The target is a bacterial addiction module antidote protein of the HigA family.

Target sequence: MIHEPLHPGEIIKELCINATGLTVTQVAKKLGVDRTTFSRLINGHAGISPEMAVRLSIALETPAAMWMNLQRDFDLYKAEKRRKKLRVEKITQAAA

Starting antibody Fv, numbered sequentially along each chain: VH: QVQLQQSGAEVKKPGESLKISCEASGYDFSYYWLGWVRQMPGKGLEWMGIILTEVWIKRYSPPFQGQVTITADRSITTAYLEWSSLKASDTAMYYCARGLGPLSPMFFDPWGQGTLVTVSS VL: DIQMTQSPDSLAVSLGERATINCESSQTLFLPHDGKNRLAWYQQKPGQPPKLLISWASTRASGVPDRFSGSGSGTSFTLTISSLQAEDVAVYYCQQGFGYRLTFGQGTRLEIK

A model of the two together, with the target as the first chain:
């Protein structure tokens, strides 16, 4: 199914900082967000919001949906690791 | 074992379409850039473009923007280089290459064996 | 785009002697952010695909003999083969990896004198 995904913030850091040599401040300005907002994102303290996905799609010329897919895949991976700790019963019809 | 296997040599006429392939194995395809390089007979290496399928970023070198299309199919870990209408000047060897590390678009290793495309009347 | 110029275009060196190939970029490849130069060297033997020799200006790729070394910073870089072997006959390319705009030098053909 899904392999262990990279943290979305790490991917953003690689594409926006390491590949370009721009600073966190410079990238935040290009994205139209404050430095703290962007710093939290690339350090994994915040997820990719739909608005941020659109900002990234403009800045990097990518489909906005792909950023939401990254966040979805990461969040599901983390949640699935806790599968057997969840107290859930099948939703079925009543016995006849 | 990381490997890039390219499709076989092509002999084409001007105006024909063509799609050559680079099949990747031995690594997590979506997390590595894959690039295409042209080498015209007796000439040096020219970057054509690169793709990262994790977020579907494509970057073309300016001379190739609008001249070729880079696509990929993650389900079979294969990248493609496409021409809608070949020219005689497209006669060249074409290489695919993988980014050296995850997400890094700077250096490339390994390389495919190359696909020779000959376009002549 | 960043232009990469190699010198010389070709050279002939006796077996066991030192070969030196230079590469100049039209812009600095050094980024203070990580203190690294975005420069690679590739070797292409006749009839073969290119092979990565050096990344980050000076880091040898896996399996590359110790006789190959890279040096330089900023806009000026050097590939040195300390003791030329017969199998080193090839064309050598420098390449900048700055920003998503990859470019090669024109290549330097190395032959045995």
């Amino acid at each position: 199914m899904i392999h262990e995904p990279l943290h979305p913030g790490e991917i953003i850091k690689e594409l926006c900082i390491n590949a370009t040599g721009l600073t966190v401040t410079q990238v935040a300005k290009k994205l139209g967000v404050d430095r703290t907002t962007f710093s939290r994102l690339i350090n994994g303290h915040a997820g990719i919001s739909p608005e941020m996905a659109v900002r990234l799609s403009i800045a990097l010329e990518t489909p906005a949906a792909m950023w939401m897919n990254l966040q979805r895949d990461f969040d599901l991976y983390k949640a699935e690791k806790r599968r057997k700790k969840l107290r859930v019963e099948k939703i079925t019809q009543a016995a006849a | 074992q990381v490997q890039l296997q390219q499709s076989g040599a092509e002999v084409k006429k001007p105006g024909e379409s063509l799609k050559i392939s680079c099949e990747a194995s031995g690594y997590d395809f979506s997390y590595y850039w894959l690039g295409w390089v042209r080498q015209m007979p007796g000439k040096g290496l020219e970057w054509m473009g690169i793709i990262l399928t994790e977020v579907w970023i494509k970057r073309y070198s300016p001379p190739f923007q609008g001249q070729v299309t880079i696509t990929a199919d993650r389900s079979i870990t294969t990248a493609y280089l496409e021409w809608s209408s070949l020219k005689a000047s497209d006669t060249a060897m074409y290489y695919c290459a993988r980014g050296l590390g995850p997400l890094s678009p700077m250096f490339f290793d390994p390389w495919g064996q190359g696909t020779l495309v000959t376009v002549s009347s | 785009d960043i232009q990469m110029t190699q010198s010389p275009d070709s050279l002939a060196v006796s077996l066991g002697e030192r070969a030196t190939i230079n590469c100049e970029s039209s812009q600095t490849l050094f980024l203070p952010h990580d203190g690294k130069n975005r420069l690679a060297w590739y070797q292409q033997k006749p009839g073969q695909p290119p092979k990565l020799l050096i990344s980050w200006a000076s880091t040898r790729a896996s399996g590359v003999p110790d006789r190959f070394s890279g040096s330089g910073s900023g806009t000026s870089f050097t590939l040195t083969i300390s003791s030329l072997q017969a199998e080193d006959v090839a064309v050598y390319y420098c390449q900048q990896g700055f920003g998503y705009r990859l470019t090669f030098g024109q290549g330097t053909r190395l032959e045995i004198k």

All structures and effects described here are computed predictions, not measurements.

The first variant has E to I at position 54 and M to R at 106 in VH, plus R to V at 38 in VL. VH E54 rests on target L70, while the other two graze target N18. Which way does predicted affinity move?

Upward, and this becomes the parent sequence. VH I54 keeps the L70 contact, and VH R106 forms a salt bridge with target E14 and a hydrogen bond to the N18 backbone. VL V38 makes no steady contact, and VL L31 loosens from target G21. The charge pair and a better hydrophobic match to L70 may both help.

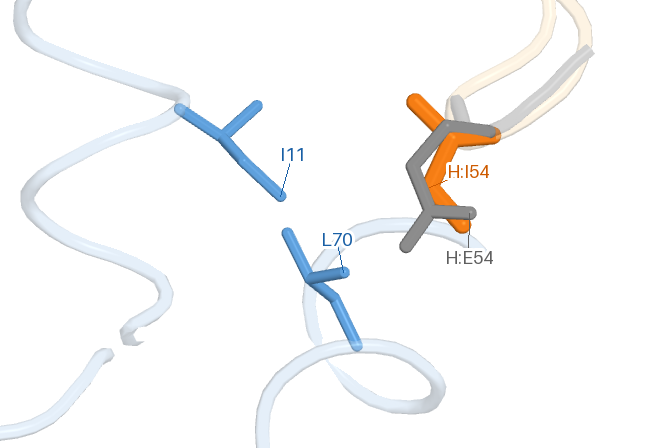
VH E to I at position 54 near target I11 and L70, with the old side chain gray, the new one orange and target residues blue. Dashes in these pictures mark polar contacts in a single prediction; the discussion ignores those that don't recur across predictions.

Take VH L to I at position 52, R to L at 59 and L to Q at 103. The originals respectively touch target L15, hydrogen-bond to the L60 backbone and lie against L6, I11 and E14. What happens to binding?

Predicted binding drops sharply, and no reliable pose emerges. Losing a hydrogen bond donor and putting an amide against hydrophobic residues are plausible costs.

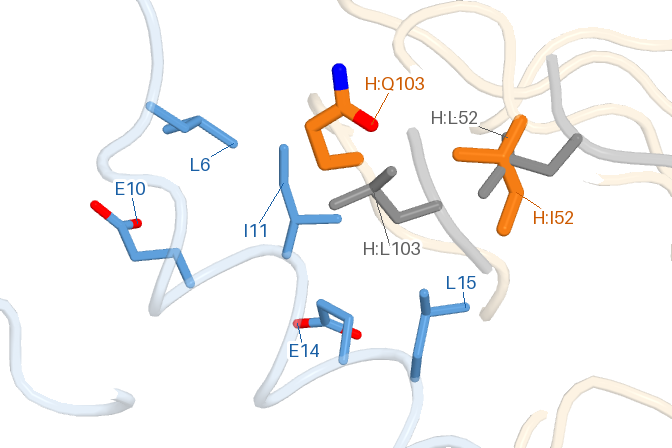
VH L to Q at position 103 and L to I at 52, with target L6, I11, E14 and L15.

VH D28 has no steady contact, and VH V55 sits against target W67. Would the antibody bind better or worse with D to Y at position 28 and V to Y at 55?

Much worse, by prediction. The complex cannot be placed with confidence, so crowding by tyrosine near W67 is only a guess.

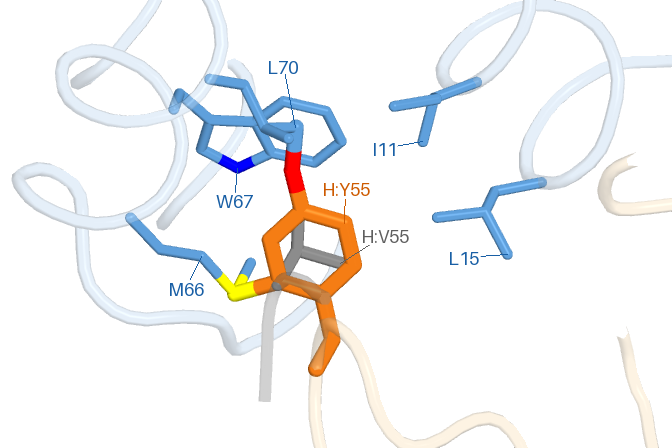
VH V to Y at position 55, with target I11, L15, M66, W67 and L70.

Consider VH T to P at position 53, which lacks steady contact, and I to F at 57, which touches target L60 and T62. Is this a gain or a loss?

Seemingly a wash in the model, so the parent sequence stays. VH F57 additionally reaches target L15, and other VH residues gain contacts with target H3 and I11. However, VH R59 loses its hydrogen bond, VH P105 leaves target A19 and VL H33 leaves target I17. These changes probably cancel.

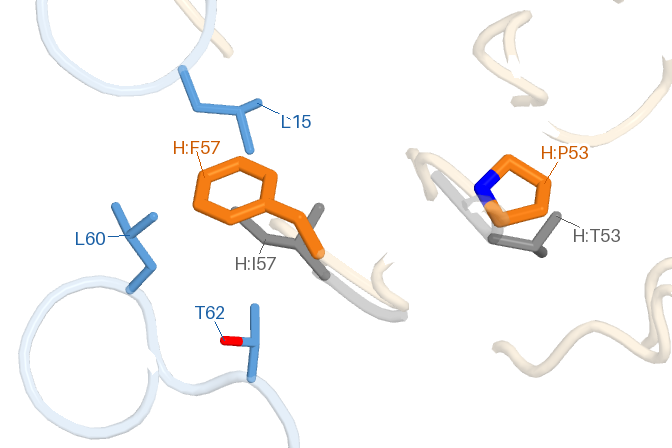
VH I to F at position 57 and T to P at 53, with target L15, L60 and T62.

VH R106 bonds with target E14 and N18, while VL Y100 hydrogen-bonds to the target's L15 backbone and covers A19. Do R to H at position 106 and Y to Q at 100 compromise binding or strengthen it?

Predicted binding is compromised. VH H106 merely touches A19, VL Q100 disengages, and VL G99 loses its backbone bond to A19. Histidine, shorter and mostly uncharged, is probably a poor partner for E14.

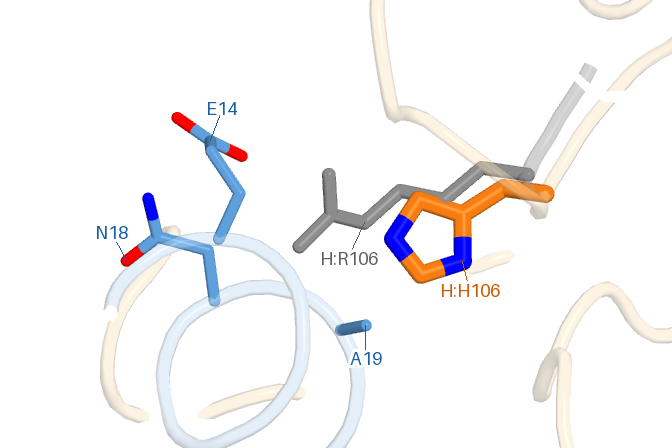
VH R to H at position 106, with target E14, N18 and A19.

VL L31 brushes target N18 and G21, and VL H33 leans on target I17. Where does affinity go with L to N at position 31 and H to N at 33?

Predicted affinity rises, making this the new parent sequence. VL N31 hydrogen-bonds to the N18 backbone. VL N33 bonds to the backbones of target I17 and L22 and nestles against I17, N18 and G21, while VL F98 gains contact with G21. Small amides seem to suit the exposed backbone where this target helix turns into a loop.

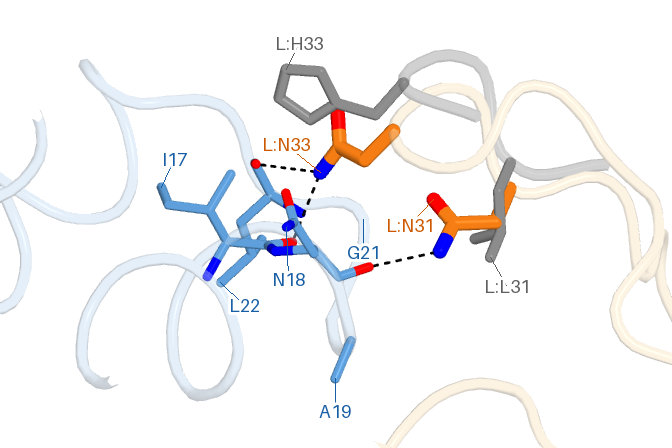
VL H to N at position 33 and L to N at 31, with target I17, N18, A19, G21 and L22.

Now VH I to F at position 57 accompanies VL Y to N at 100. The isoleucine touches target L60 and T62, and the tyrosine engages L15 and A19. What becomes of binding?

It falls steeply in the prediction. VH F57 again reaches L15 as VH R59 loses its bond, but VL N100 holds nothing steadily and VH L52 leaves L15. Since F57 appeared in a neutral variant, the missing tyrosine is the likelier cause.

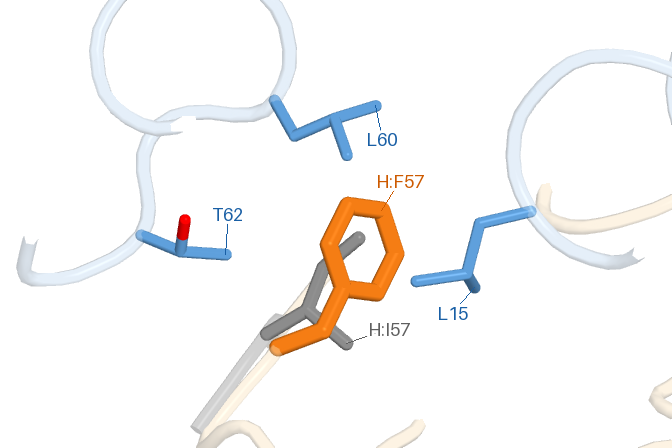
VH I to F at position 57, with target L15, L60 and T62.

VH L103 meets target L6, I11 and E14, VL F98 covers target T20 and G21, and VL G99 bonds backbone to backbone with target A19. Is binding better or worse after L to M at position 103, F to Y at 98 and G to S at 99?

Worse, the model suggests. VH M103 keeps its contacts and adds target L15, but VL Y98 only skims A19 and VL S99 loses the bond. The cost probably lies in this VL loop.

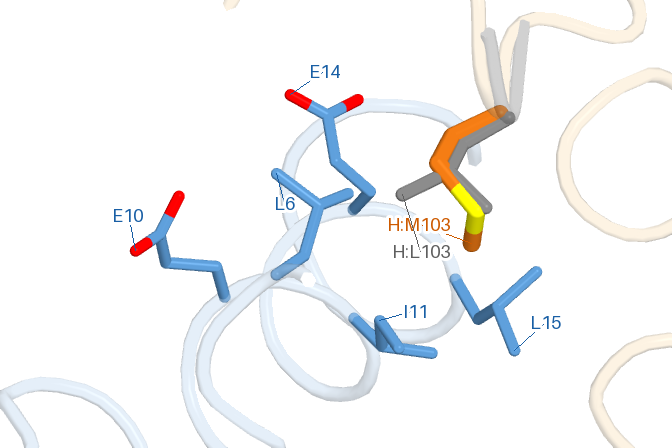
VH L to M at position 103, with target L6, I11, E14 and L15.

Take VH W to H at position 56, with VL N to Y at 33 and G to L at 99. The tryptophan lies on target P63 and M66, the asparagine bonds to I17 and L22, and the glycine to A19. Gain or loss?

A large predicted loss. VH H56 retains both contacts and VL Y33 still bonds to L22, but the bonds to I17 and A19 vanish. Bulkier VL side chains may fit this turn poorly.

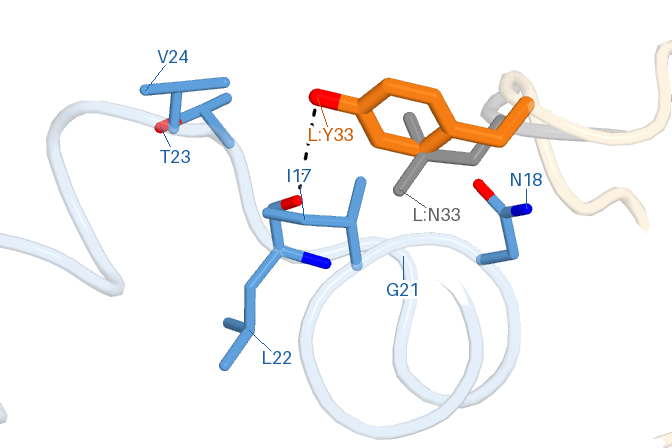
VL N to Y at position 33, with target I17, N18, G21 and L22.

VH W33 rests on target L15, and VH R106 holds target E14 and N18. Do W to V at position 33 and R to M at 106 strengthen or compromise binding?

They are predicted to weaken it. VH V33 appears too short to reach L15, and uncharged VH M106 only grazes target N18 and A19. Either loss could matter.

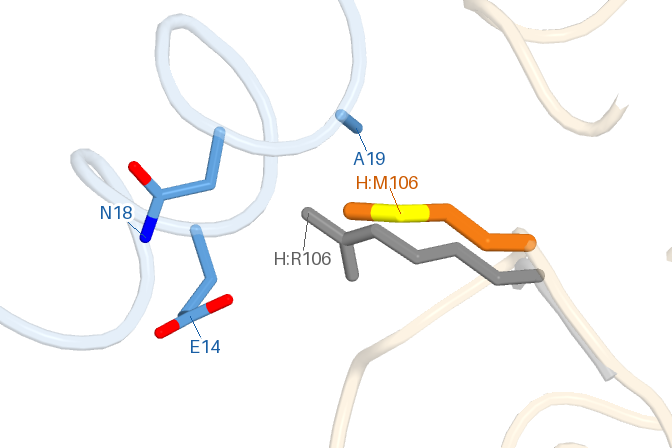
VH R to M at position 106, with target E14, N18 and A19.

In which direction does affinity move with VH P to D at position 105, which touches target A19, and R to Y at 106, which bonds to E14 and N18?

Far downward, as computed. VH Y106 preserves the N18 bond and touches A19, which VH D105 hardly reaches. The salt bridge is gone, and a negative charge in the loop that faces E14 may add to the cost.

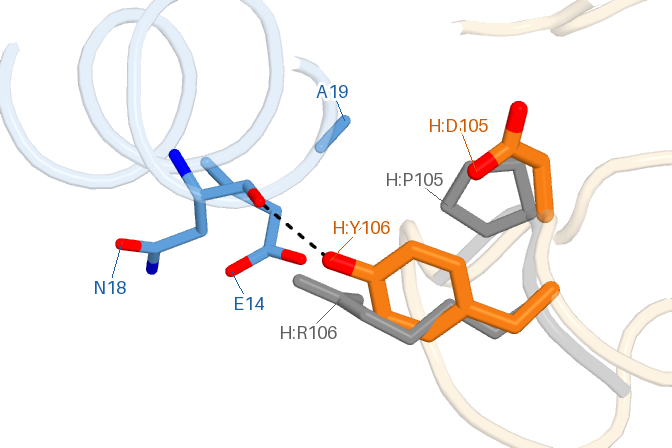
VH R to Y at position 106 and P to D at 105, with target E14, N18 and A19.

VL N33 hydrogen-bonds to the target backbone at I17 and L22, and VL Y100 does so at L15. What follows from N to I at position 33 and Y to S at 100?

Predicted binding decreases greatly, and the antibody adopts a different pose. VL I33 lands on target L76 and Y77, while VL S100 brushes target H3. The lost hydrogen bonds likely helped fix the original orientation.

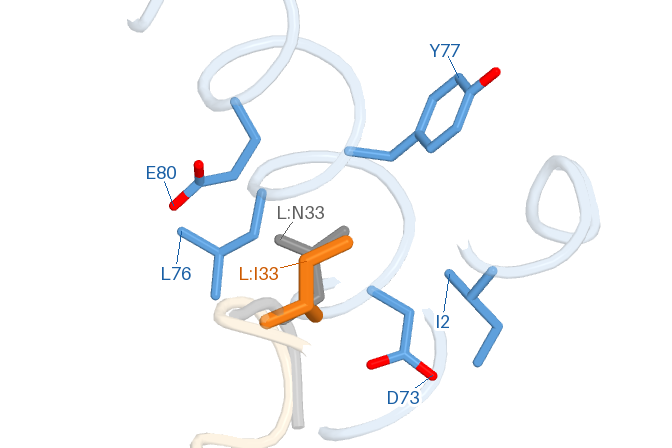
VL N to I at position 33, with the old binder laid onto the new pose near target L76 and Y77.

Would binding be better or worse with VH V to Q at position 55 and R to W at 59, plus VL G to F at 99? The originals contact target W67, the L60 backbone and the A19 backbone, respectively.

Far worse, in the model. VH Q55 shifts to target I11 and L70, VH W59 disengages, and VH Y31 loses its bond to target L6. VL F99 keeps the A19 bond, so glycine is not required for it, and the disturbed VH contacts are the likelier explanation.

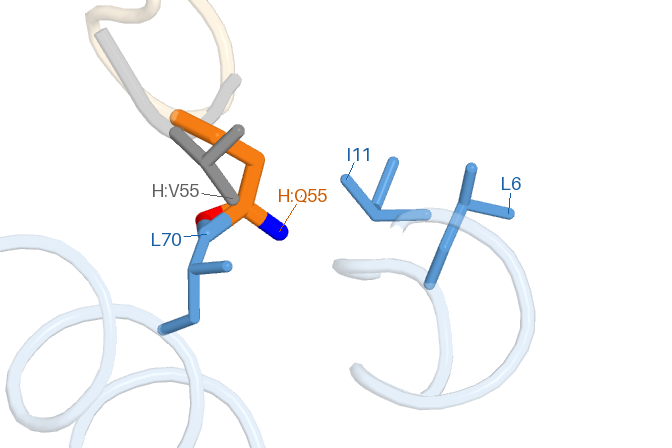
VH V to Q at position 55, with the old binder laid onto the new pose near target L6, I11 and L70.

VL D34 skims target N18, and VL Y100 engages target L15 and A19. Is D to T at position 34 with Y to R at 100 a gain or a loss?

A heavy predicted loss, with no trustworthy pose to explain it. The result fits the other variants that remove this tyrosine, although each carries a second mutation.

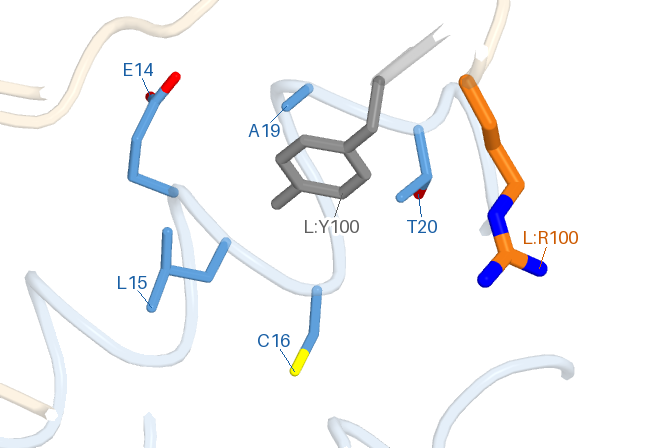
VL Y to R at position 100, laid onto the parent sequence's pose near target E14, L15, A19 and T20.

VH Y31 touches target L6 and hydrogen-bonds to its backbone, while VL F98 covers target T20 and G21. Do Y to W at position 31 and F to W at 98 compromise binding or strengthen it?

Modelled binding suffers. VH W31 touches L6 and target I11 without the bond, and VH L103 leaves L6. VL W98 trades its packing for a bond to the T20 backbone. The larger rings apparently give up more than they add.

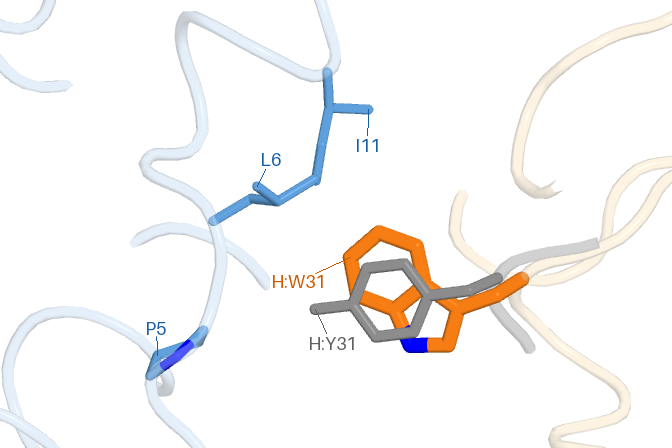
VH Y to W at position 31, with target P5, L6 and I11.

The best design carries VH I54 and R106 with VL N31, N33 and V38. It has a confidently modelled interface and is predicted to bind far better than the starting antibody.

Final sequence: VH: QVQLQQSGAEVKKPGESLKISCEASGYDFSYYWLGWVRQMPGKGLEWMGIILTIVWIKRYSPPFQGQVTITADRSITTAYLEWSSLKASDTAMYYCARGLGPLSPRFFDPWGQGTLVTVSS VL: DIQMTQSPDSLAVSLGERATINCESSQTLFNPNDGKNVLAWYQQKPGQPPKLLISWASTRASGVPDRFSGSGSGTSFTLTISSLQAEDVAVYYCQQGFGYRLTFGQGTRLEIK

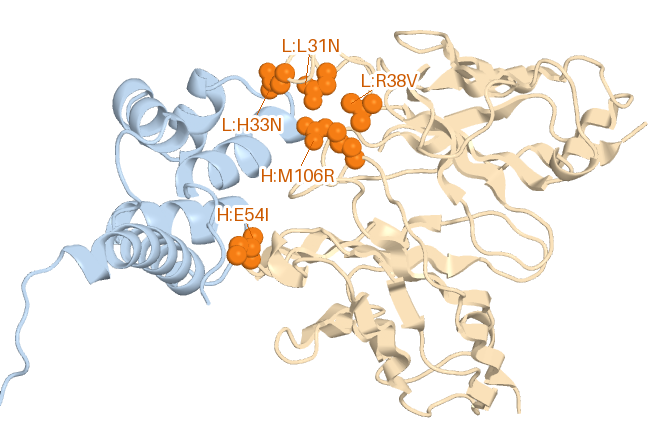
The final complex, with the target pale blue, the binder pale orange and side chains that differ from the start as orange spheres.

For this target, the predictions favor hydrophobic cover combined with hydrogen bonds to exposed backbone, though grouped mutations leave individual contributions uncertain. In VH, W33, L52 and L103 cover target L6, I11 and L15, while nonpolar residues at 54 to 57 meet target L60, T62, P63, M66, W67 and L70. VH position 106 favors arginine opposite target E14. VH Y31 and R59 and VL Y100 supply bonds to the target backbone at L6, L60 and L15. Along the target's I17 to L22 turn, the preference is for asparagines at VL 31 and 33, with VL F98 and G99 close alongside.

The predictions argue against replacing VL Y100, removing the charge at VH 106, enlarging VL 33 or 99, and putting polar residues at VH 55 or 103. Extra contact area alone is not expected to help when it costs an existing hydrogen bond.